Antibody variants against a Robinsoniella ethanolamine utilization protein

The target is an ethanolamine utilization protein from Robinsoniella, or possibly one domain of it. Its sequence is: MDEKVLIEEVIRELKRKIGQDCMRNAAGRSAMVLGVLPEGEEKALKAAYQIIPFSEAESCDIYVLAQMPIKLMADLVLGIPSEPQAACILRALLEGKRVYLLESGLEYRRYKETAYKTLYHLYQEYEAAVQRFGIELISYTSEIAKENRIQPRPETEDYVDLSGLRLLRESDLIKVRGTGSITILLGQNTIITPLARDYISNHNMAVIRN

The starting binder is an antibody Fv: VH: QVQLQESGPGLVKPSETLSLTCTVSGFSNNYQAIHWVRQAPGKGLEWLGVINTLGSSDYNTPFTSRLTISVDTSKNQFSLKLSSVTAADTAVYYCARNVLFTLKHWGQGTLVTVSS VL: EIVLTQSPDFQSVTPKEKVTITCRASQSVSDNLHWYQQKPDQSPKLLIKHASTLQSGIPSRFSGSGSGTDFTLTINSLEAEDAATYYCQQRISRLPTFGQGTKLEIK

Here is the predicted structure of the unmutated complex.
């Protein structure tokens, strides 16, 4: 093994260890990453979570898919745990855990300009299906970290309590924007739609999860 | 000061619908979530469901077919309806206000007896 | 569903003694575990939130500890007014659940 490669691996491992120490929150929140996060995305996620490498034996607070190969997507759509990653994600979804998918990890999208249209549309339908199962599509891991920043729990009741929602839409936020509160209380497993996520960011709203 | 008051009939016949109202006052904002919890005589606490002021609700699994929780924001009232009741539904029914994922404020409870 | 199992179900205790009640979750609830006290013919009362934070107005003889799956409520010097049933509750999942309760009586 080249000395340069070994040195880079040692440096990567040290960065991972340092990030784990800095990313611990008061409750010890954990994130399981399936696949390899692009550079910069791992750092943003470590700001809010202890990153746990994929393991069949461990359970985490959230799950992040860095890649969604065509096979994995099809397995999830059909509910077939044919491989350890599919089994892990299906279990997480059945347990009501939050599962995130990086848009950049969608393998089928690389074929947009070359695939037959009907086959490409099938995979678009698969993408929609996994989202209906509770997988949240994100562009950057900072969207997760911003939502779940480490901070003390508030001592006041100055928030809008939406903890009964299973799904947070932009329309829900518009209804409550005039209250003067910029803080939203959500349940641990409430799914935030892309439009709602954009609305939160654009209006500098805060989200508190359990 | 937050206060919650349950009200409704104390006696309900089997197979009929149990209806309760929780009136909430003294809150600091209009956007809250109210939980319903019941306790059969001599038994523990059983969570029934939650509703927020926007009308979004969630129910405990065994009750999804029989339970409806609703809100009337103009009256600050939260309602519970449990259909097709049996003696097993005899309990003290509580409403409680959610504060940062805890049930901090509770009503006094109302006993509902299901009997012929 | 997350099952919370309390221990003991019942305990008869002498005033001024230390009392320990445990709550075990069937899976990790992080620190999202809360303790309630219910005196006879009264509504439940929040004692401890988020495993260890004492609710305002609760005597300092009450304390809580734990994280993950194993939690403890401690009363360091029991008083007669502490005779009650104690419940743990998890709030991490969509379906909150209570433990079965622990009844304390004074000898």
């Amino acid at each position: 093994m080249d000395e340069k490669v070994l040195i880079e691996e040692v440096i990567r491992e040290l960065k991972r260890k340092i990030g784990q120490d800095c990313m611990r929150n008061a409750a010890g929140r954990s994130a399981m990453v399936l696949g390899v996060l692009p550079e910069g995305e791992e750092k943003a996620l470590k700001a809010a979570y202890q990153i746990i490498p994929f393991s069949e034996a461990e359970s985490c607070d959230i799950y992040v898919l860095a890649q969604m190969p065509i096979k994995l997507m099809a397995d999830l759509v059909l509910g077939i745990p044919s491989e350890p990653q599919a089994a892990c994600i299906l279990r997480a979804l059945l347990e009501g855990k939050r599962v995130y998918l990086l848009e950049s990890g969608l393998e089928y999208r690389r074929y947009k300009e070359t695939a037959y249209k009907t086959l490409y549309h099938l995979y678009q339908e698969y993408e929609a299906a996994v989202q209906r199962f509770g997988i949240e599509l994100i562009s950057y891991t900072s969207e997760i970290a911003k939502e779940n920043r480490i901070q003390p729990r508030p001592e006041t009741e100055d928030y809008v309590d939406l903890s009964g929602l299973r799904l947070l839409r932009e329309s829900d936020l518009i209804k409550v924007r005039g209250t003067g509160s910029i803080t939203i209380l959500l349940g641990q497993n409430t799914i935030i739609t892309p439009l709602a996520r954009d609305y939160i960011s654009n209006h500098n709203m805060a989200v508190i999860r359990n | 000061q937050v206060q919650l008051q349950e009200s409704g009939p104390g006696l309900v016949k089997p197979s009929e619908t149990l209806s309760l109202t929780c009136t909430v006052s003294g809150f600091s904002n209009n956007y809250q979530a109210i939980h319903w919890v019941r306790q059969a005589p001599g038994k523990g606490l059983e969570w029934l469901g939650v509703i927020n002021t926007l009308g979004s609700s969630d129910y405990n699994t065994p009750f999804t077919s029989r339970l409806t929780i609703s809100v009337d924001t103009s009256k600050n009232q939260f309602s519970l309806k449990l259909s097709s009741v049996t003696a097993a539904d005899t309990a003290v029914y509580y409403c409680a206000r959610n504060v940062l994922f805890t049930l901090k404020h509770w009503g006094q409870g109302t006993l509902v007896t299901v009997s012929s | 569903e997350i099952v919370l199992t309390q221990s003991p179900d019942f305990q008869s205790v002498t005033p001024k003694e230390k009392v320990t009640i445990t709550c075990r979750a069937s899976q990790s609830v992080s620190d999202n575990l809360h303790w309630y006290q219910q005196k006879p013919d009264q509504s439940p009362k929040l004692l401890i939130k988020h495993a260890s934070t004492l609710q305002s107005g609760i005597p300092s003889r009450f304390s809580g500890s734990g994280s993950g799956t194993d939690f403890t409520l401690t009363i360091n010097s029991l008083e007669a007014e502490d005779a009650a049933t104690y419940y743990c509750q998890q709030r991490i999942s969509r379906l909150p659940t209570f433990g079965q309760g622990t009844k304390l009586e004074i000898k």

The site consists mainly of loops, with acidic E157 and D161, basic R153 and R166, and the terminal N210. Target residues carry no prefix, while H: and L: mark the binder's heavy and light chains, each numbered sequentially. All structures and outcomes here are computed, and none is measured in a laboratory.

If L:D31S and L:N32D are made, the binder is predicted to bind about equally well. In CDR-L1, serine gives up a salt bridge to R153 and only grazes A26, while the new aspartate keeps a hydrogen bond to N210. L:H50 also lets go of R153, which suggests that this arginine contributes little. The starting design remains the current lead.

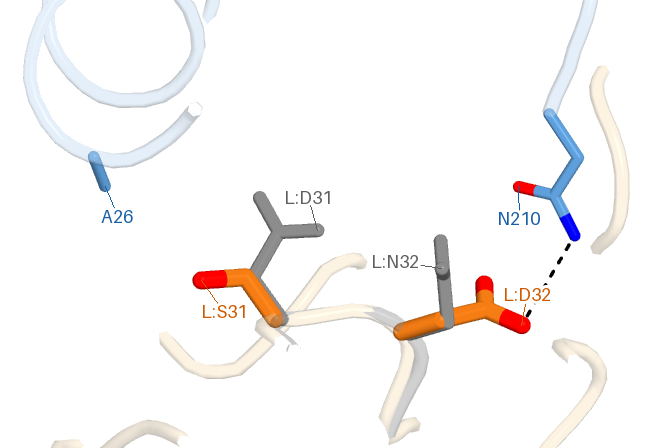
L:D31S and L:N32D near A26 and N210, with the old binder overlaid on the new pose, old side chains gray, new ones orange and target residues blue. Dashes in these pictures mark polar contacts in a single prediction; the text follows the consensus of the predictions, so the two can differ.

Judged against the current lead, the design with H:Y31F and H:Q32Y has a modelled hold that is neither firmer nor looser. Phenylalanine in CDR-H1 loses T179 but preserves the packing on V160 and V176 and the backbone hydrogen bond to D161, so the hydroxyl seems dispensable here. Either residue at H:32 scarcely reaches D161, and elsewhere the salt bridge from H:K104 to E157 disappears. Neither mutation is kept.

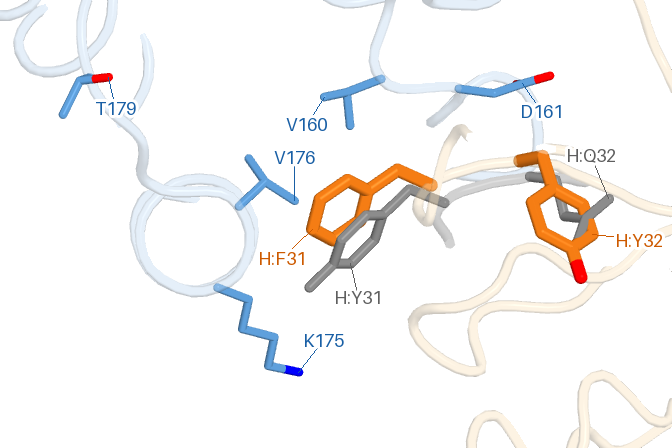
H:Y31F and H:Q32Y with V160, D161, V176 and T179.

With H:N52T and L:R91T, predicted binding falls sharply. H:N52 in CDR-H2 lies lightly against the loop around L162, and L:R91 in CDR-L3 makes a backbone hydrogen bond to N210. The mutant cannot be placed reliably, and these modest contacts do not explain so large a loss.

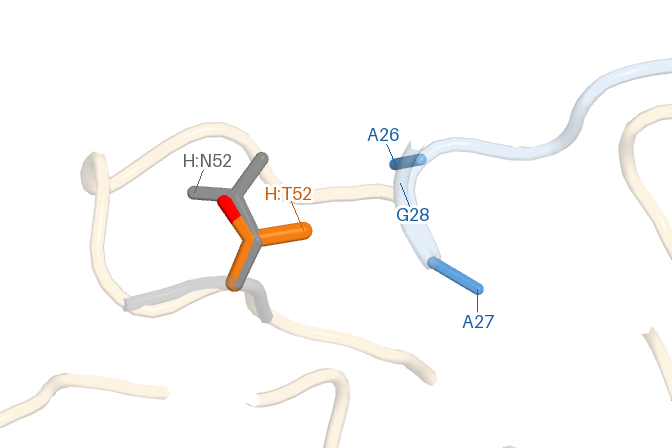
H:N52T with A26, A27 and G28, the old binder overlaid on the new pose.

Introduced into the current lead, H:N29L and L:N32W produce a large loss in computed binding. The two asparagines hydrogen-bond to the E157 backbone and to N210, respectively. Leucine has no polar side chain to offer and tryptophan may be too bulky, though the new pose is too uncertain to confirm either idea.

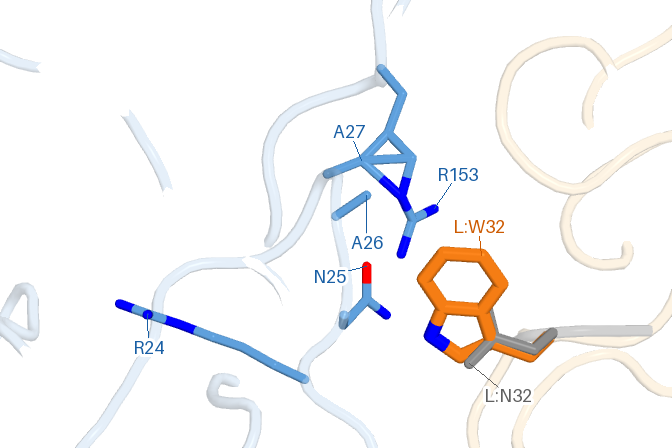
L:N32W near R24 to A27 and R153, the old binder overlaid on the new pose.

The pair H:S28R and L:R94F improves predicted affinity. L:R94 holds a positive charge close to R166, whereas phenylalanine packs against R166, N189 and T190 without that repulsion. H:F101 gains S163 and L:I92 gains Q188, although H:Y31 and H:L54 lose V176. Neither residue at H:28 makes a steady contact at this stage, so the light-chain mutation is the likelier cause, but it is not tested alone. This design becomes the current lead.

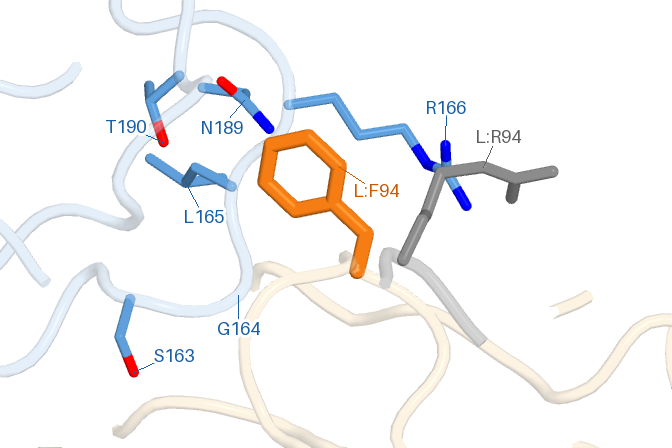
L:R94F beside R166, N189 and T190.

H:N98I with L:F94H amounts to a predicted setback. H:N98 in CDR-H3 hydrogen-bonds to D161 and S163, while isoleucine offers only a backbone bond to Y159. The pose shifts, and histidine engages S163 and G164 in place of the phenylalanine's partners. L:R91 gains a salt bridge to D161, but H:Y31 loses its backbone bond there. The new contacts apparently fail to repay the old.

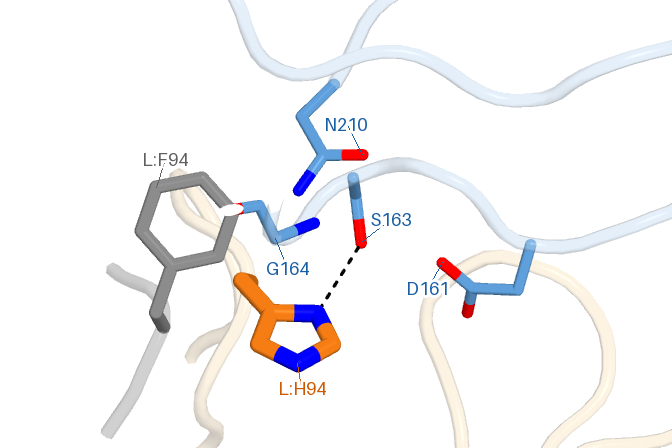
L:F94H near D161, S163 and G164, the old binder overlaid on the new pose.

If H:A33S and H:F101Y are made, the binder is expected to bind worse. H:A33 rests against D161, and H:F101 in CDR-H3 nestles among S163, L185, L186, R209 and N210. No dependable pose emerges. Each mutation adds a hydroxyl, which may be hard to accommodate in a closely packed spot.

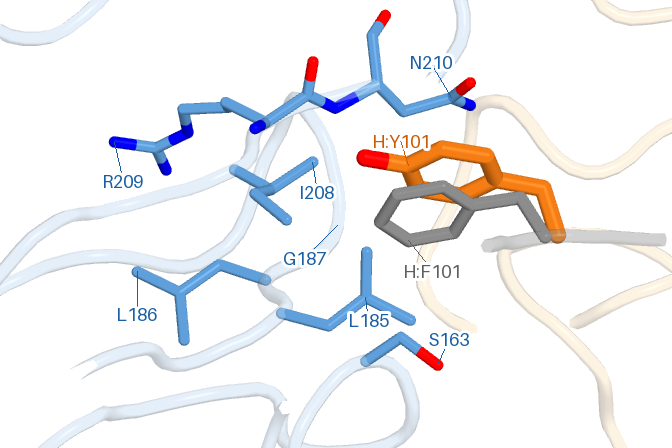
H:F101Y among S163, L185, L186, R209 and N210.

Compared with the current lead, the design carrying H:A33L and L:F94P has a far looser modelled hold. Its placement is uncertain, but leucine may crowd D161 where alanine fits. Proline removes the ring lying against R166, N189 and T190, and could also distort CDR-L3.

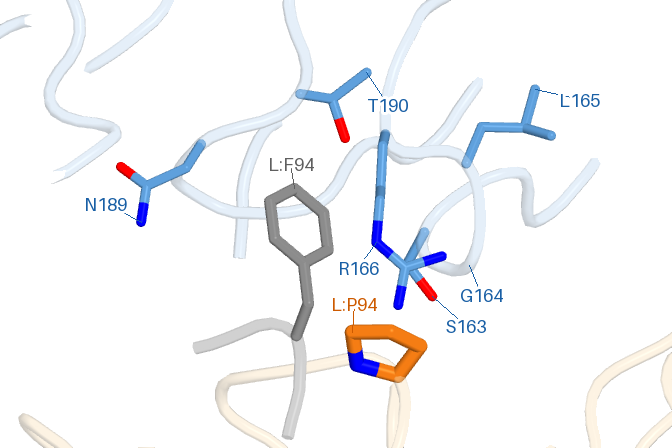
L:F94P with R166, N189 and T190.

After H:F101Y and L:P96L, computed binding drops steeply, and the pose is unresolved. L:P96 has no stable contact with the target, so any effect may come through the shape of CDR-L3. Both designs with tyrosine at H:101 fare poorly, which casts suspicion on a hydroxyl near L185 without isolating it.

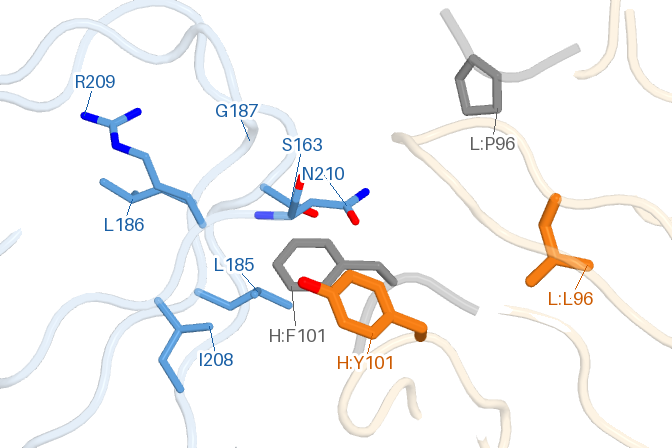
H:F101Y and L:P96L, shown with L185, L186, R209 and N210.

Placed in the current lead, H:R97Y and H:F101T produce a large predicted loss. Tyrosine cannot reproduce the arginine's salt bridge to E157, and threonine is probably too small to fill the phenylalanine's place between L185 and R209. No trustworthy structure shows which CDR-H3 change matters more.

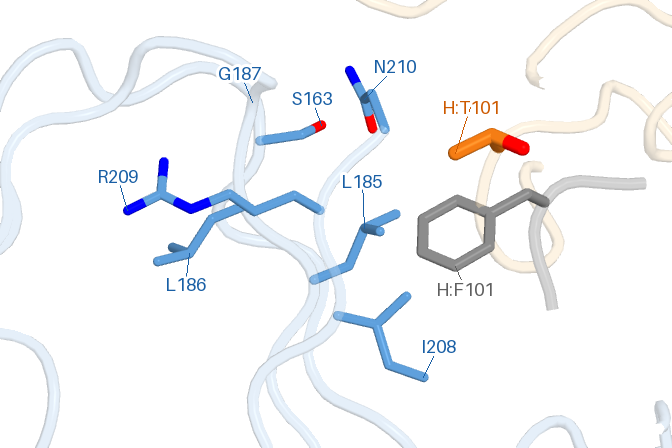
H:F101T among L185, I208, R209 and N210.

Together, H:L54I and H:D58N improve modelled affinity. In CDR-H2, isoleucine retains L162 and K175 and also reaches D172, while asparagine gives up the salt bridge to R166 and merely brushes G164 and R166. Elsewhere H:Y31 regains V176, and CDR-H3 trades packing on P154, E157 and L186 for new contacts with L185 and R149. A better overall fit may outweigh the lost charge pair. Both mutations pass into the current lead.

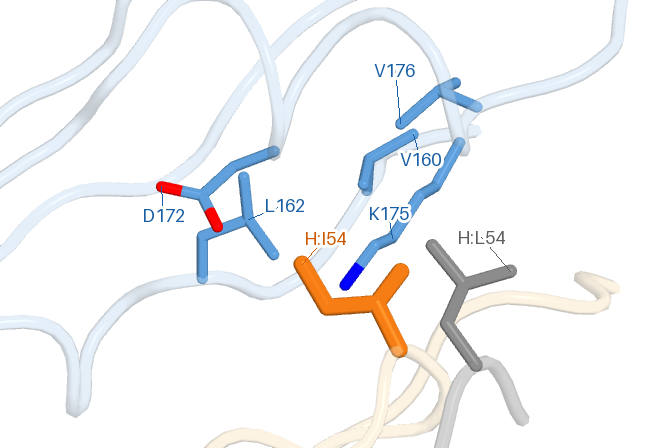
H:L54I against L162, D172 and K175.

The combination of L:H50A and L:F94M is a setback in predicted binding. In the current lead, L:H50 of CDR-L2 lies against R149 and hydrogen-bonds to it, whereas alanine makes no lasting contact. Methionine keeps most of the phenylalanine's partners but loses G164. H:F101 also parts from R149, H:L100 from L185 and L:S30 from D61, suggesting a wider loosening.

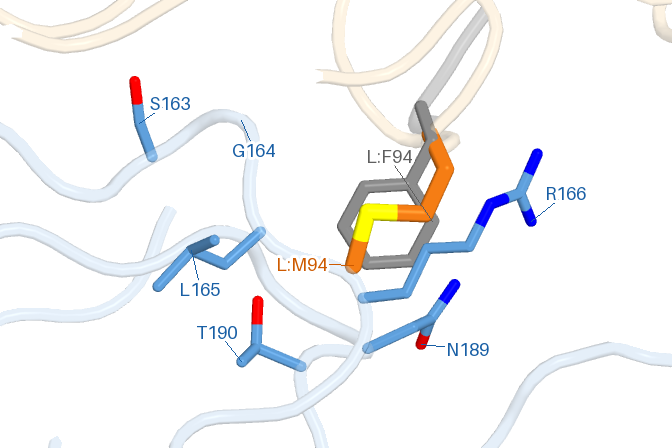
L:F94M beside L165, R166, N189 and T190.

If H:Y31V and H:A33Y are made, the binder is predicted to bind far worse. H:Y31 now packs against V160, V176 and R177 and bonds to the backbones of D161 and R177. Valine probably cannot span that surface, and tyrosine at H:33 may collide with D161, although the mutant has no reliable pose to show this.

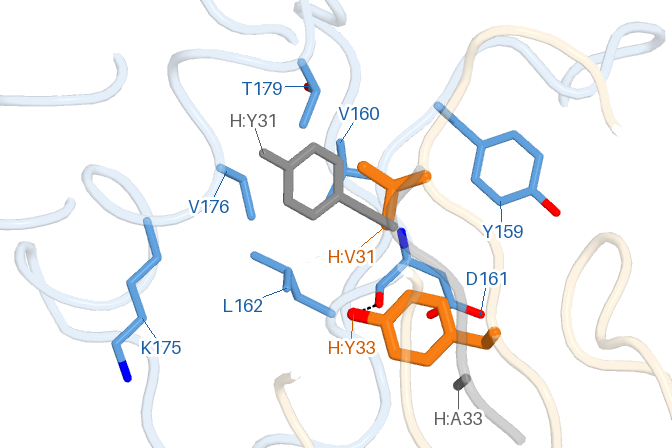
H:Y31V and H:A33Y with V160, D161 and V176.

Judged against the current lead, the design with H:N58S and L:I92Y has a firmer computed hold. Tyrosine in CDR-L3 keeps the isoleucine's contact with Q188, adds packing on K97 and hydrogen-bonds to D61. Position H:58 remains marginal, while H:S56 loses L165 and L:N32 loses its bond to N210. The tyrosine's reach and polar tip plausibly explain the gain, though the mutations are only tested together. Both are carried forward.

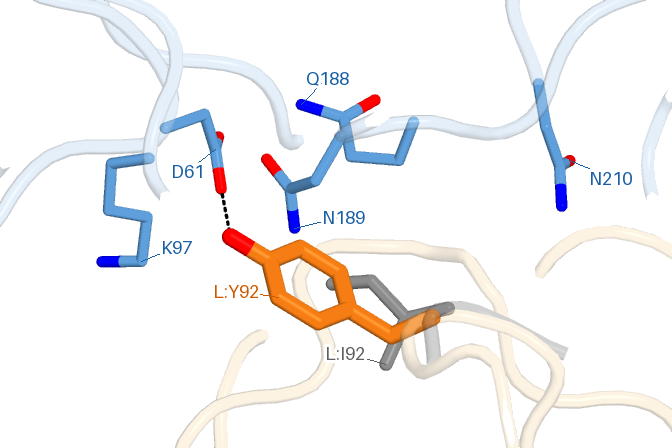
L:I92Y with D61, K97 and Q188.

With H:N30K and H:N98I, modelled binding falls far below that of the current lead. H:N30 has no steady partner, but H:N98 hydrogen-bonds to D161, which an isoleucine side chain cannot do. The new pose is uncertain, yet both designs containing H:N98I lose ground, consistent with a need for that polar contact.

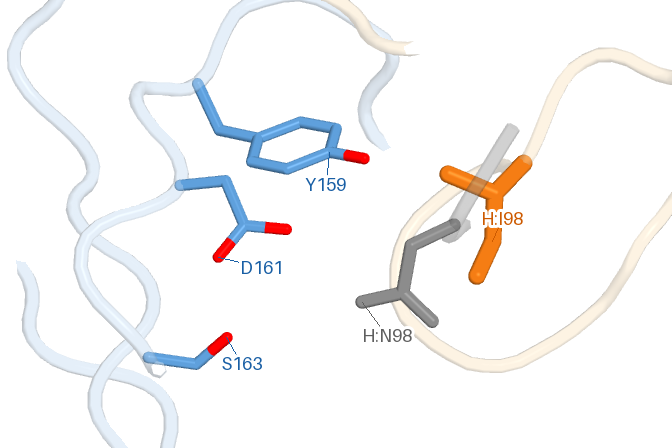
H:N98I near Y159, D161 and S163.

The best design overall carries H:S28R, H:L54I, H:D58S, L:I92Y and L:R94F. It has a confidently modelled interface and is predicted to bind far better than the start: VH: QVQLQESGPGLVKPSETLSLTCTVSGFRNNYQAIHWVRQAPGKGLEWLGVINTIGSSSYNTPFTSRLTISVDTSKNQFSLKLSSVTAADTAVYYCARNVLFTLKHWGQGTLVTVSS VL: EIVLTQSPDFQSVTPKEKVTITCRASQSVSDNLHWYQQKPDQSPKLLIKHASTLQSGIPSRFSGSGSGTDFTLTINSLEAEDAATYYCQQRYSFLPTFGQGTKLEIK

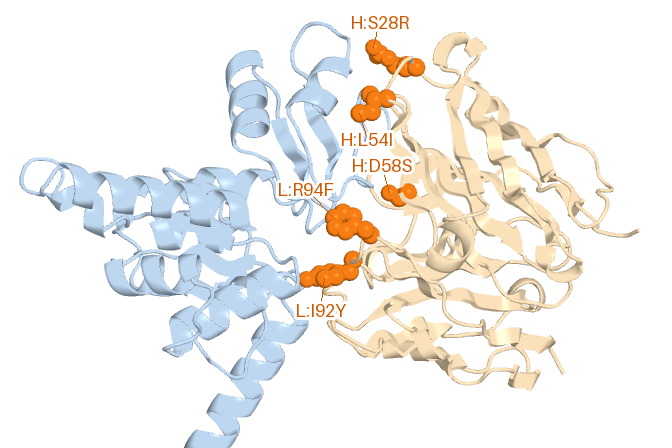
The final complex, with the target pale blue, the binder pale orange and side chains that differ from the start as orange spheres.

The predictions favor aromatic side chains at several points on this target: a ring at H:31 over V160 and V176, phenylalanine at H:101 between L185 and R209, tyrosine at L:92 toward D61 and K97, and phenylalanine at L:94 beside R166. Isoleucine suits H:54, against L162 and K175. D161 appears best served by a small alanine at H:33 and a hydrogen-bonding asparagine at H:98, and R149 by histidine at L:50. In the final model, salt bridges also join H:R28 to D158, L:D31 to R149, and both H:K104 and L:K49 to E155, while an acid at H:58 seems unnecessary.

The predictions disfavor a positive charge at L:94, bulk at H:33 or L:32, isoleucine at H:98, tyrosine or threonine at H:101, and adding or removing proline in CDR-L3. Because every design changes two residues at once, each of these preferences remains an inference.